Student: The target is an archaeal peptidyl-tRNA hydrolase: MKQAIVVRKDLKMKCGKIAGQVAHASLISYREQVKKDNDKAWCWVFRNQPKIVLKVRSEEEIKSVESKCKKLGVNCALVHDAGKTQIEPNTLTAIGIGPDEDDIIDSIVEDLKLL

The starting antibody Fv is: VH: QVQLPESGPRLVKPSETLSLTCSVSGESISNGHYAWTWIRQHPGKGLEWIGNILAFTLTSYSPSLKTRLTISIDTSKNQFYLRLNSATAADTAVYYCARMPGPGDIGGPFPAESHVWGQGTTVTVSS VL: DIVMTQSPLSLPVTPGEPASISCRSSQSLLFTDGYNMLDWYLQKPGQSPQLLIYLESNRASGVPDRFSGSGSGTYFTLKISRVEAEDVGVYYCMQMYHPYFTFGQGTKVEIK

Here is the predicted structure of the unmutated complex.
């Protein structure tokens, strides 16, 4: 069980802003998984919430990841920034994936680089 | 020393709700590192897992009981609870509460030995 | 659900002789971190269950060294090197790999 979070590196967000988007994505993805598949959420918490964080260079790459999740029936959550600091309002900044089985998560993010 | 006394009515009428309390003593239930568990044993039968609560809100229920079962936690009272609606004679059993291993510290080893069992309480469902 | 199957279900023993109980799971209990998520319990007559072995092979505190656990994946064994009269009771394996913690049916150990 692990969760993957994919952030846009092309937005030039400073590390504090990136960390905030990662935290938001992690919480939203988790809360949605509790509703959709409580057992997967339970297993992930039981294993101490393992996470990996990856980077992409565009909104299109986030959308491609979302499409992979939908095809596989894997929970995911898009994160849009409110636009109060550093970037435009309603900018897609990240996607949270799962939590789910390791091999399923890996198949979705295998071509992405760690942050 | 951690102890898990069970309490609640010993006799429940059919169709009523079976309600039990597990009081946790010797530690705070609010640390969130355990699976707080209910287990039962019918007369002359083996152990049956009923359900857990993890991280204060994450429940997991036995599929055969899921539609009637609620497990909850109250950190301010240091207690967790079992509610089983629409009781029948088939629910007559000894009920145990237990602390089972949960998540460890971030980056730490999986928690090894953290098991604690209550003494058990007999609940009879009959008219 | 992960189904846990114990064998034998009844085990008459003579004190001083070895005993062995097996437990099979319907799927692997091995985590990717190398832990086999399998515990063994003893329920002595009239008592609540007590932990004997955790994570496949680790003896719980206060458990005599005549008890040992082994196995991996889907097949596990509890051994008692020399049975004593106080070892009578029902032995259960339990999996903690899946949130539906499931027990085996139990193995009743009793003196012949």

Tutor: All structures and binding outcomes here are computed predictions, with no experiment behind them.

Student: In what direction, if any, would H:T59→N + L:Y100→K move predicted binding?

Tutor: Downward. H: and L: mark the antibody's heavy and light chains, each numbered sequentially; unprefixed residues are the target's. In the starting design, our reference, H:T59 hydrogen-bonds through its backbone to N38, while L:Y100 rests against D39 and hydrogen-bonds to it. The variant has no reliable pose, so the cause is unclear.

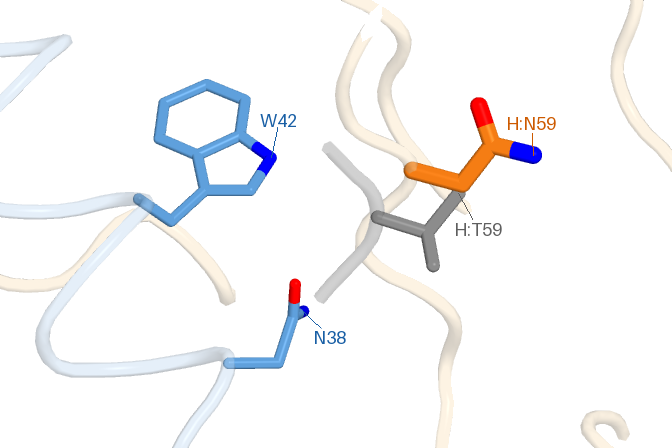
H:T59→N near target N38 and W42, with the old side chain gray, the new one orange and target residues blue. Here and below, any dashes link polar atoms that lie close in one sampled model; the description keeps to bonds found in a majority of the models.

Student: Is H:G104→D + L:Y100→W predicted to be the better binder?

Tutor: No, predicted worse. H:G104 only grazes N48. Tryptophan lacks the hydroxyl that L:Y100 can offer D39, which may matter, but the pose is again too uncertain to tell.

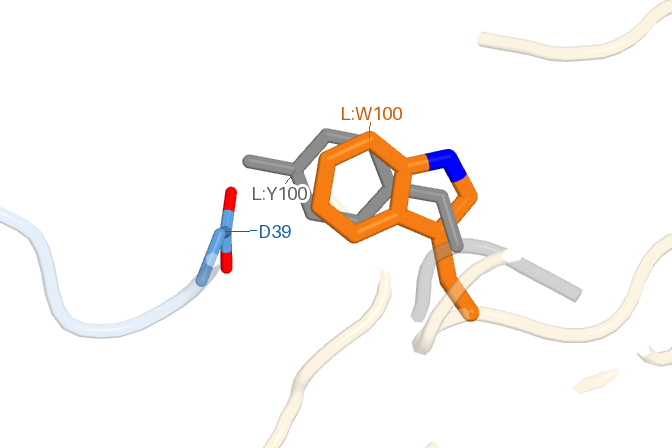
L:Y100→W beside target D39.

Student: Is H:F56→N + L:F31→Y + L:M37→Y + L:Y97→R expected to bind more strongly?

Tutor: Yes, stronger in the prediction, and it becomes the reference. Three of these positions had no steady contact. Now H:N56 hydrogen-bonds to Y30, L:Y37 brushes R47, and L:R97 forms a salt bridge with E101 and a backbone hydrogen bond to R47, despite the nearby like charges. L:Y31 keeps the ring packing on R47 and adds a hydrogen bond to M1's backbone. The unchanged L:T32 also gains one to D102. These polar pairings plausibly help, though no single replacement can take the credit.

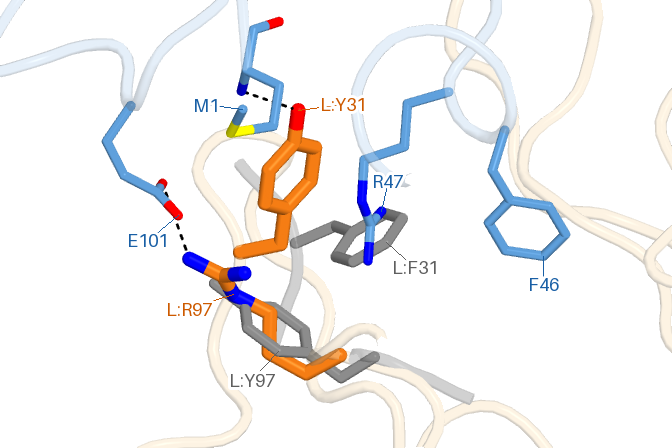
L:Y97→R and L:F31→Y with target M1, F46, R47 and E101.

Student: Should H:L54→V + L:R97→H be considered a predicted gain in binding?

Tutor: No, a predicted loss. H:L54 in CDR-H2 covers W42, V45 and F46, whereas the shorter valine reaches only W42. Histidine in CDR-L3 keeps the backbone bond to R47 but gives up the E101 salt bridge. Either loss could be responsible.

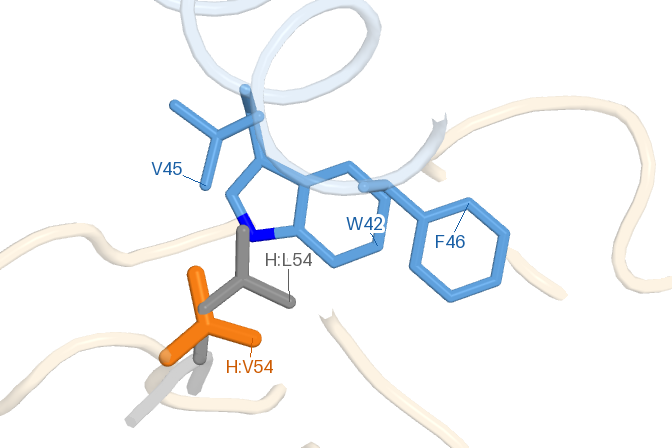
H:L54→V with target W42, V45 and F46.

Student: Is H:A35→L + H:N52→Y + L:Y31→L + L:T32→V predicted to help or hurt?

Tutor: It hurts the prediction badly, leaving no dependable pose. H:A35 sits against W42 and F46, and H:N52 against W42, so larger residues may crowd that patch. The CDR-L1 replacements remove hydroxyls at the positions that bond to M1 and D102.

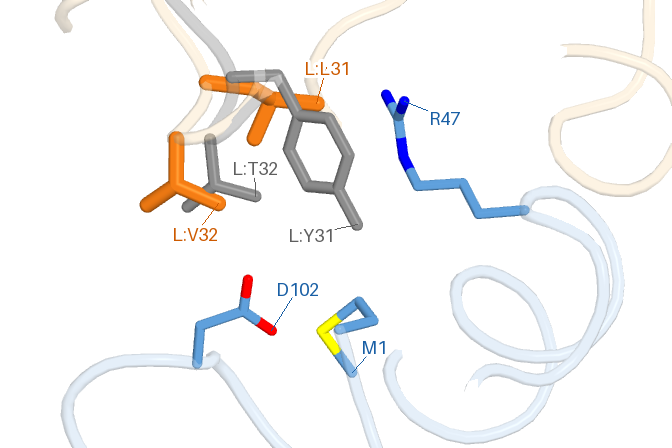
L:Y31→L and L:T32→V laid onto the reference pose, with target M1, R47 and D102.

Student: Which way would H:M100→F + L:Y100→R move predicted binding?

Tutor: Upward, and both carry forward. L:R100 turns the tyrosine's hydrogen bond and packing with D39 into a salt bridge, while H:F100 only skims F46, as methionine did. The salt bridge is the likelier explanation. Still, lysine here was part of a variant that ranked lower, so positive charge is no guarantee.

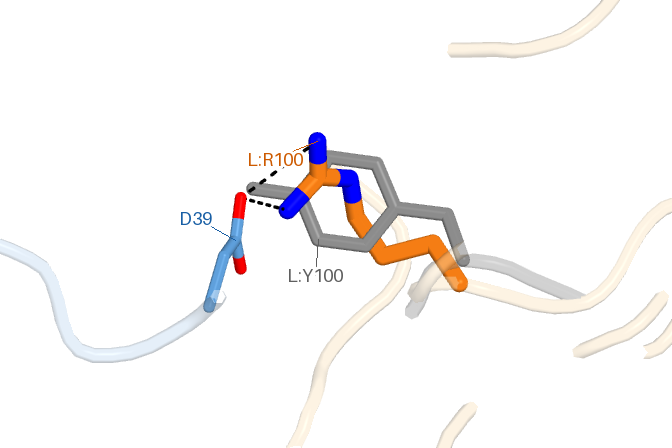
L:Y100→R beside target D39.

Student: Does H:P103→S + L:T32→S come out as the better predicted binder?

Tutor: Yes, predicted better, making it the new reference. H:P103 lay against R47, whereas serine just grazes F46, R47 and N48. L:S32 keeps threonine's hydrogen bond and packing with D102. The replaced residues' contacts don't explain the gain, but L:Y37 now packs against R47 and L:R97's charge is no longer close to it, perhaps easing repulsion.

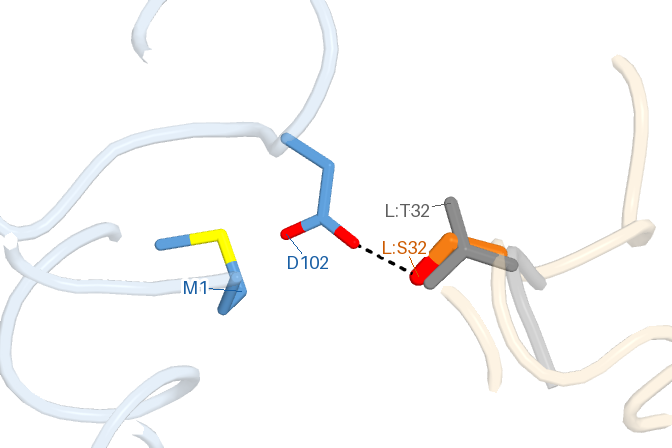
L:T32→S with target M1 and D102.

Student: Is H:P101→A + H:G104→T + L:M96→G + L:P99→A a stronger binder in the model?

Tutor: No, it is predicted to bind about as well, so the reference stays. H:P101 and its alanine both merely brush F46. Threonine loses the backbone-to-backbone hydrogen bond that H:G104 by now makes with R47. L:G96 keeps methionine's backbone bond to R47, which needs no side chain, and L:A99 stays against D39 while trading C43 for W42.

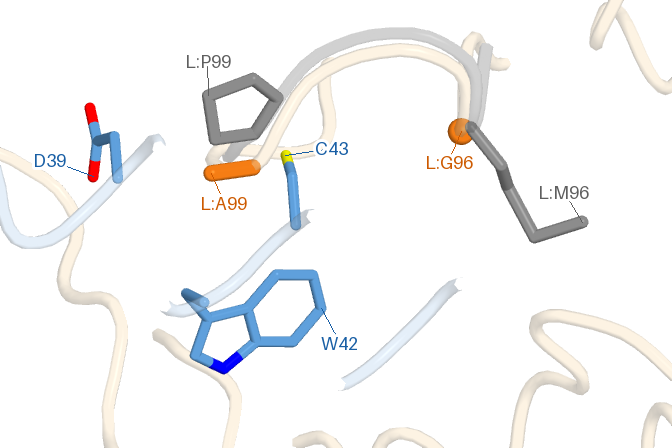
L:P99→A and L:M96→G with target D39, W42 and C43.

Student: Would H:G104→D + L:M96→H count as a computed gain in binding?

Tutor: No, a computed loss. Aspartate in CDR-H3 gives up glycine's bond to R47 and only grazes N48, and L:S32 stops packing against D102. L:H96 retains the backbone bond to R47. Since the previous variant lost the glycine's bond without a net penalty, that loss may not be the cause.

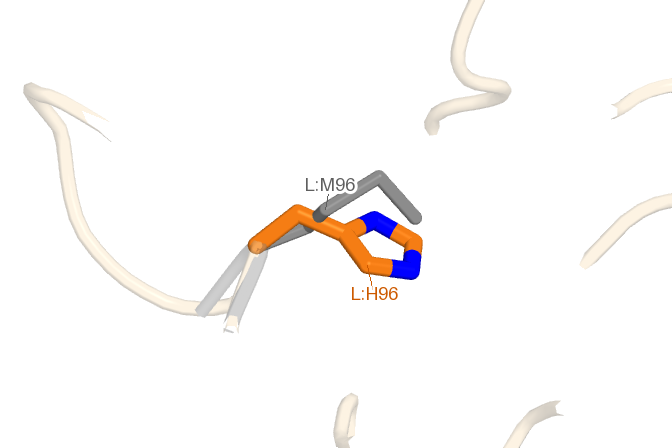
L:M96→H, with no target residue close enough to be drawn.

Student: Does H:S60→A + L:M96→H help or hurt predicted binding?

Tutor: It hurts. Alanine leans on W42 as H:S60 did, and L:H96 still bonds to R47, so the contacts offer no explanation. Appearing in both of these lower-ranked variants makes L:M96→H suspect, although it is not tested alone.

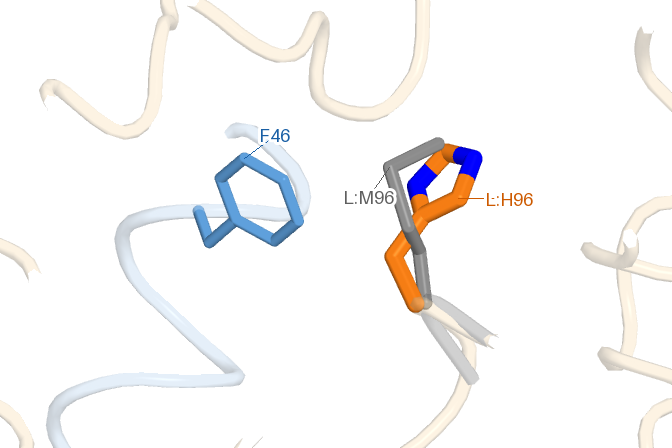
L:M96→H near target F46.

Student: In what direction would H:L54→E + H:N56→S + H:S103→T + H:D105→R shift predicted binding?

Tutor: Downward. H:E54 keeps leucine's packing and adds hydrogen bonds to W42 and F46's backbone, but burying a charge on this hydrophobic patch may cost more than they return. H:S56 loses the bond to Y30. H:T103 settles against R47, while H:R105 lacks even aspartate's light touch on it.

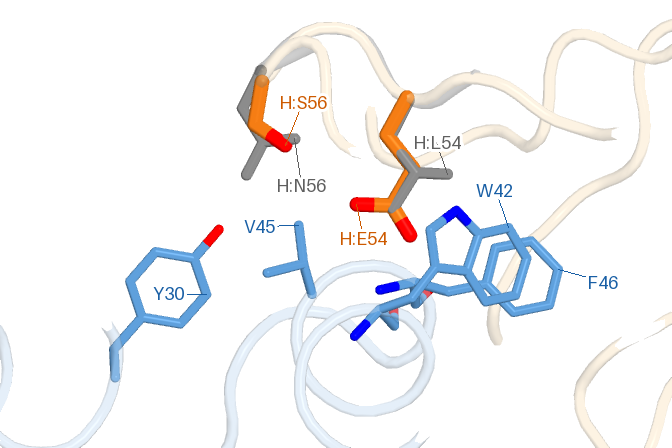
H:L54→E and H:N56→S with target Y30, W42, V45 and F46.

Student: Is H:G104→I + L:F101→Y predicted to bind better?

Tutor: No, predicted far worse. Isoleucine loses glycine's bond to R47 and finds no steady contact. L:F101 packs against both W42 and F46, but tyrosine keeps only F46, and H:N52 loses a hydrogen bond to W42. The added hydroxyl may fit poorly among these rings, or the bulky isoleucine may distort CDR-H3.

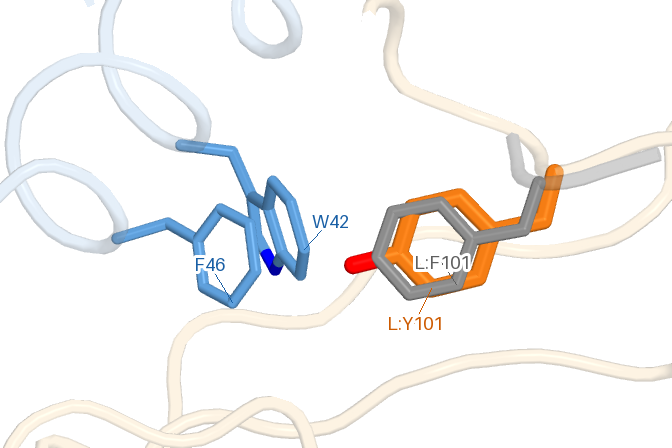
L:F101→Y with target W42 and F46.

Student: Would H:N56→Q + H:L58→K be a stronger binder, as modelled?

Tutor: No, a weaker one in the model. The longer glutamine lies against V45 instead of bonding to Y30. Lysine hydrogen-bonds to N38 but abandons H:L58's packing on V34, A41 and W42. H:A35 and H:N52 also lose hold of W42, suggesting that one new polar contact cannot make up for a loosened hydrophobic patch.

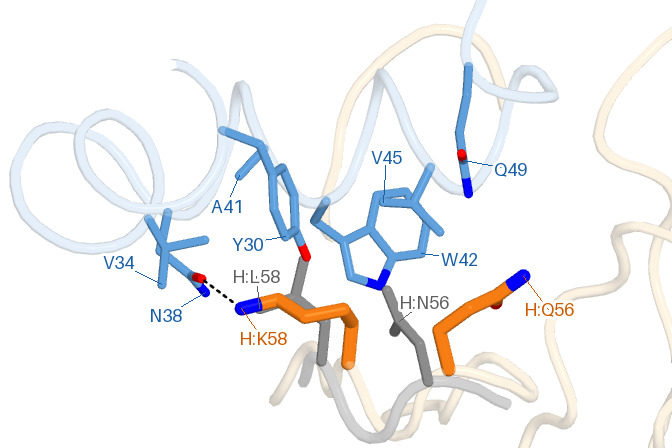
H:L58→K and H:N56→Q with target Y30, V34, N38, A41, W42, V45 and Q49.

Student: Should H:L54→I + H:N56→V + H:L58→I + H:T59→L be considered a predicted gain?

Tutor: No, a large predicted loss. H:I54 touches the same three residues as leucine, and H:L59 keeps the backbone bond to N38. However, valine cannot make H:N56's bond to Y30, and H:I58 trades V34 and A41 for Y30 and V45. Three new β-branched residues may also strain CDR-H2. Hydrophobicity alone does not seem enough.

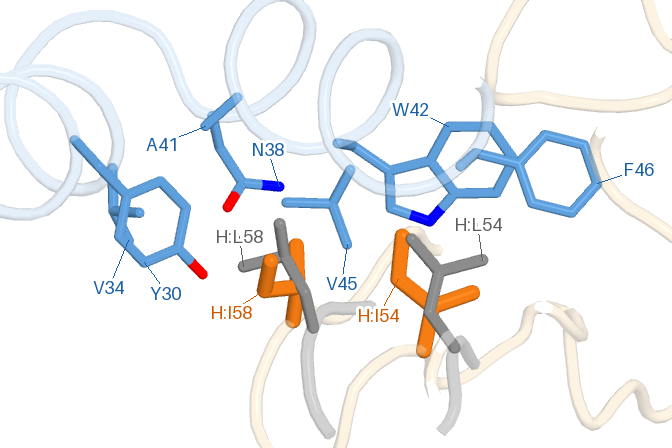
H:L58→I and H:L54→I with target Y30, V34, N38, A41, W42, V45 and F46.

Student: Is H:Y34→H + H:G104→A expected to help or hurt?

Tutor: Neither; predicted binding is about level, and the reference stands. Histidine in CDR-H1 skims F46 just as tyrosine did. H:A104 makes no steady contact, again suggesting that the glycine's bond to R47 is dispensable.

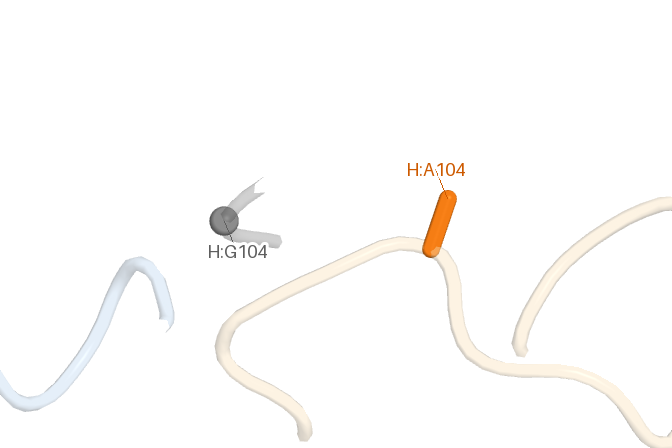
H:G104→A with the old binder laid onto the new pose and no target residue close enough to be drawn.

Student: Where would H:L54→M + L:P99→Y take predicted binding?

Tutor: Sharply downward. Methionine still covers W42, V45 and F46, and tyrosine adds W42 to proline's contacts with D39 and C43. H:N52 loses its bond to W42, but that also happens in the level variant containing L:P99→A. The contacts leave the drop unexplained; perhaps tyrosine is too bulky here.

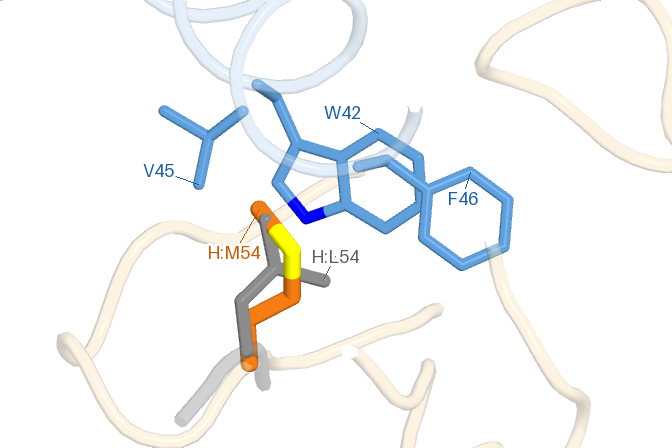
H:L54→M with target W42, V45 and F46.

Student: Is H:G104→D + L:P99→A predicted to be the better binder?

Tutor: No, predicted comparable, so neither is kept. H:D104 loses the R47 bond, while H:S103 gains a backbone bond with F46. L:A99 again swaps C43 for W42. Aspartate can evidently be tolerated, which casts more suspicion on its earlier partners, L:Y100→W and L:M96→H.

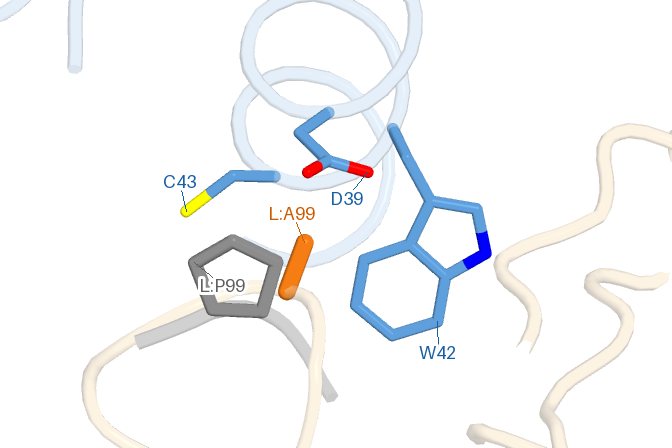
L:P99→A with target D39, W42 and C43.

Student: Which design is best overall, and what does this target want?

Tutor: The best carries H:F56→N + H:M100→F + H:P103→S + L:F31→Y + L:T32→S + L:M37→Y + L:Y97→R + L:Y100→R. It is predicted to bind far better than the start, with a confidently modelled interface: VH: QVQLPESGPRLVKPSETLSLTCSVSGESISNGHYAWTWIRQHPGKGLEWIGNILANTLTSYSPSLKTRLTISIDTSKNQFYLRLNSATAADTAVYYCARFPGSGDIGGPFPAESHVWGQGTTVTVSS VL: DIVMTQSPLSLPVTPGEPASISCRSSQSLLYSDGYNYLDWYLQKPGQSPQLLIYLESNRASGVPDRFSGSGSGTYFTLKISRVEAEDVGVYYCMQMRHPRFTFGQGTKVEIK

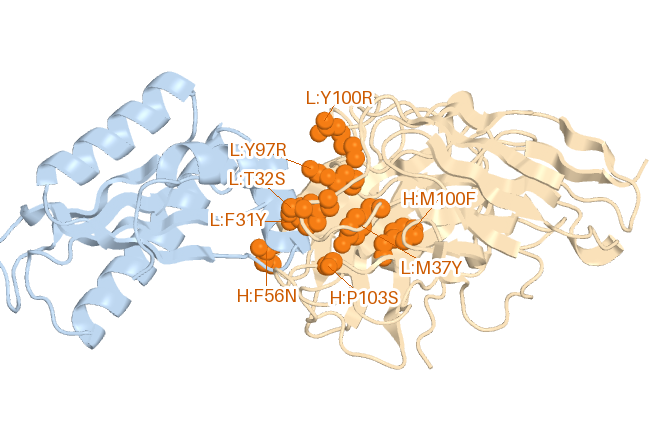
The whole final complex, with the target pale blue, the binder pale orange and side chains that differ from the start as orange spheres.

Tutor: The predictions favor close hydrophobic packing on the helical patch around W42, V45 and F46, supplied by H:L54, H:L58 and L:F101, with compact neighbors at H:A35, H:N52, H:S60 and L:P99. Around it they favor matched polar partners: L:R100 for D39, L:R97 for E101, H:N56 for Y30, and hydroxyls at L:Y31 and L:S32 for M1's backbone and D102. R47 takes aromatic packing from L:Y31 and L:Y37, plus backbone bonds.

Since every trial combines replacements, the cautions are inferences. The predictions discourage shortening, charging or β-branching the two CDR-H2 leucines, adding bulk or a hydroxyl against W42, placing histidine at L:M96, and giving up the Y30 hydrogen bond or either salt bridge.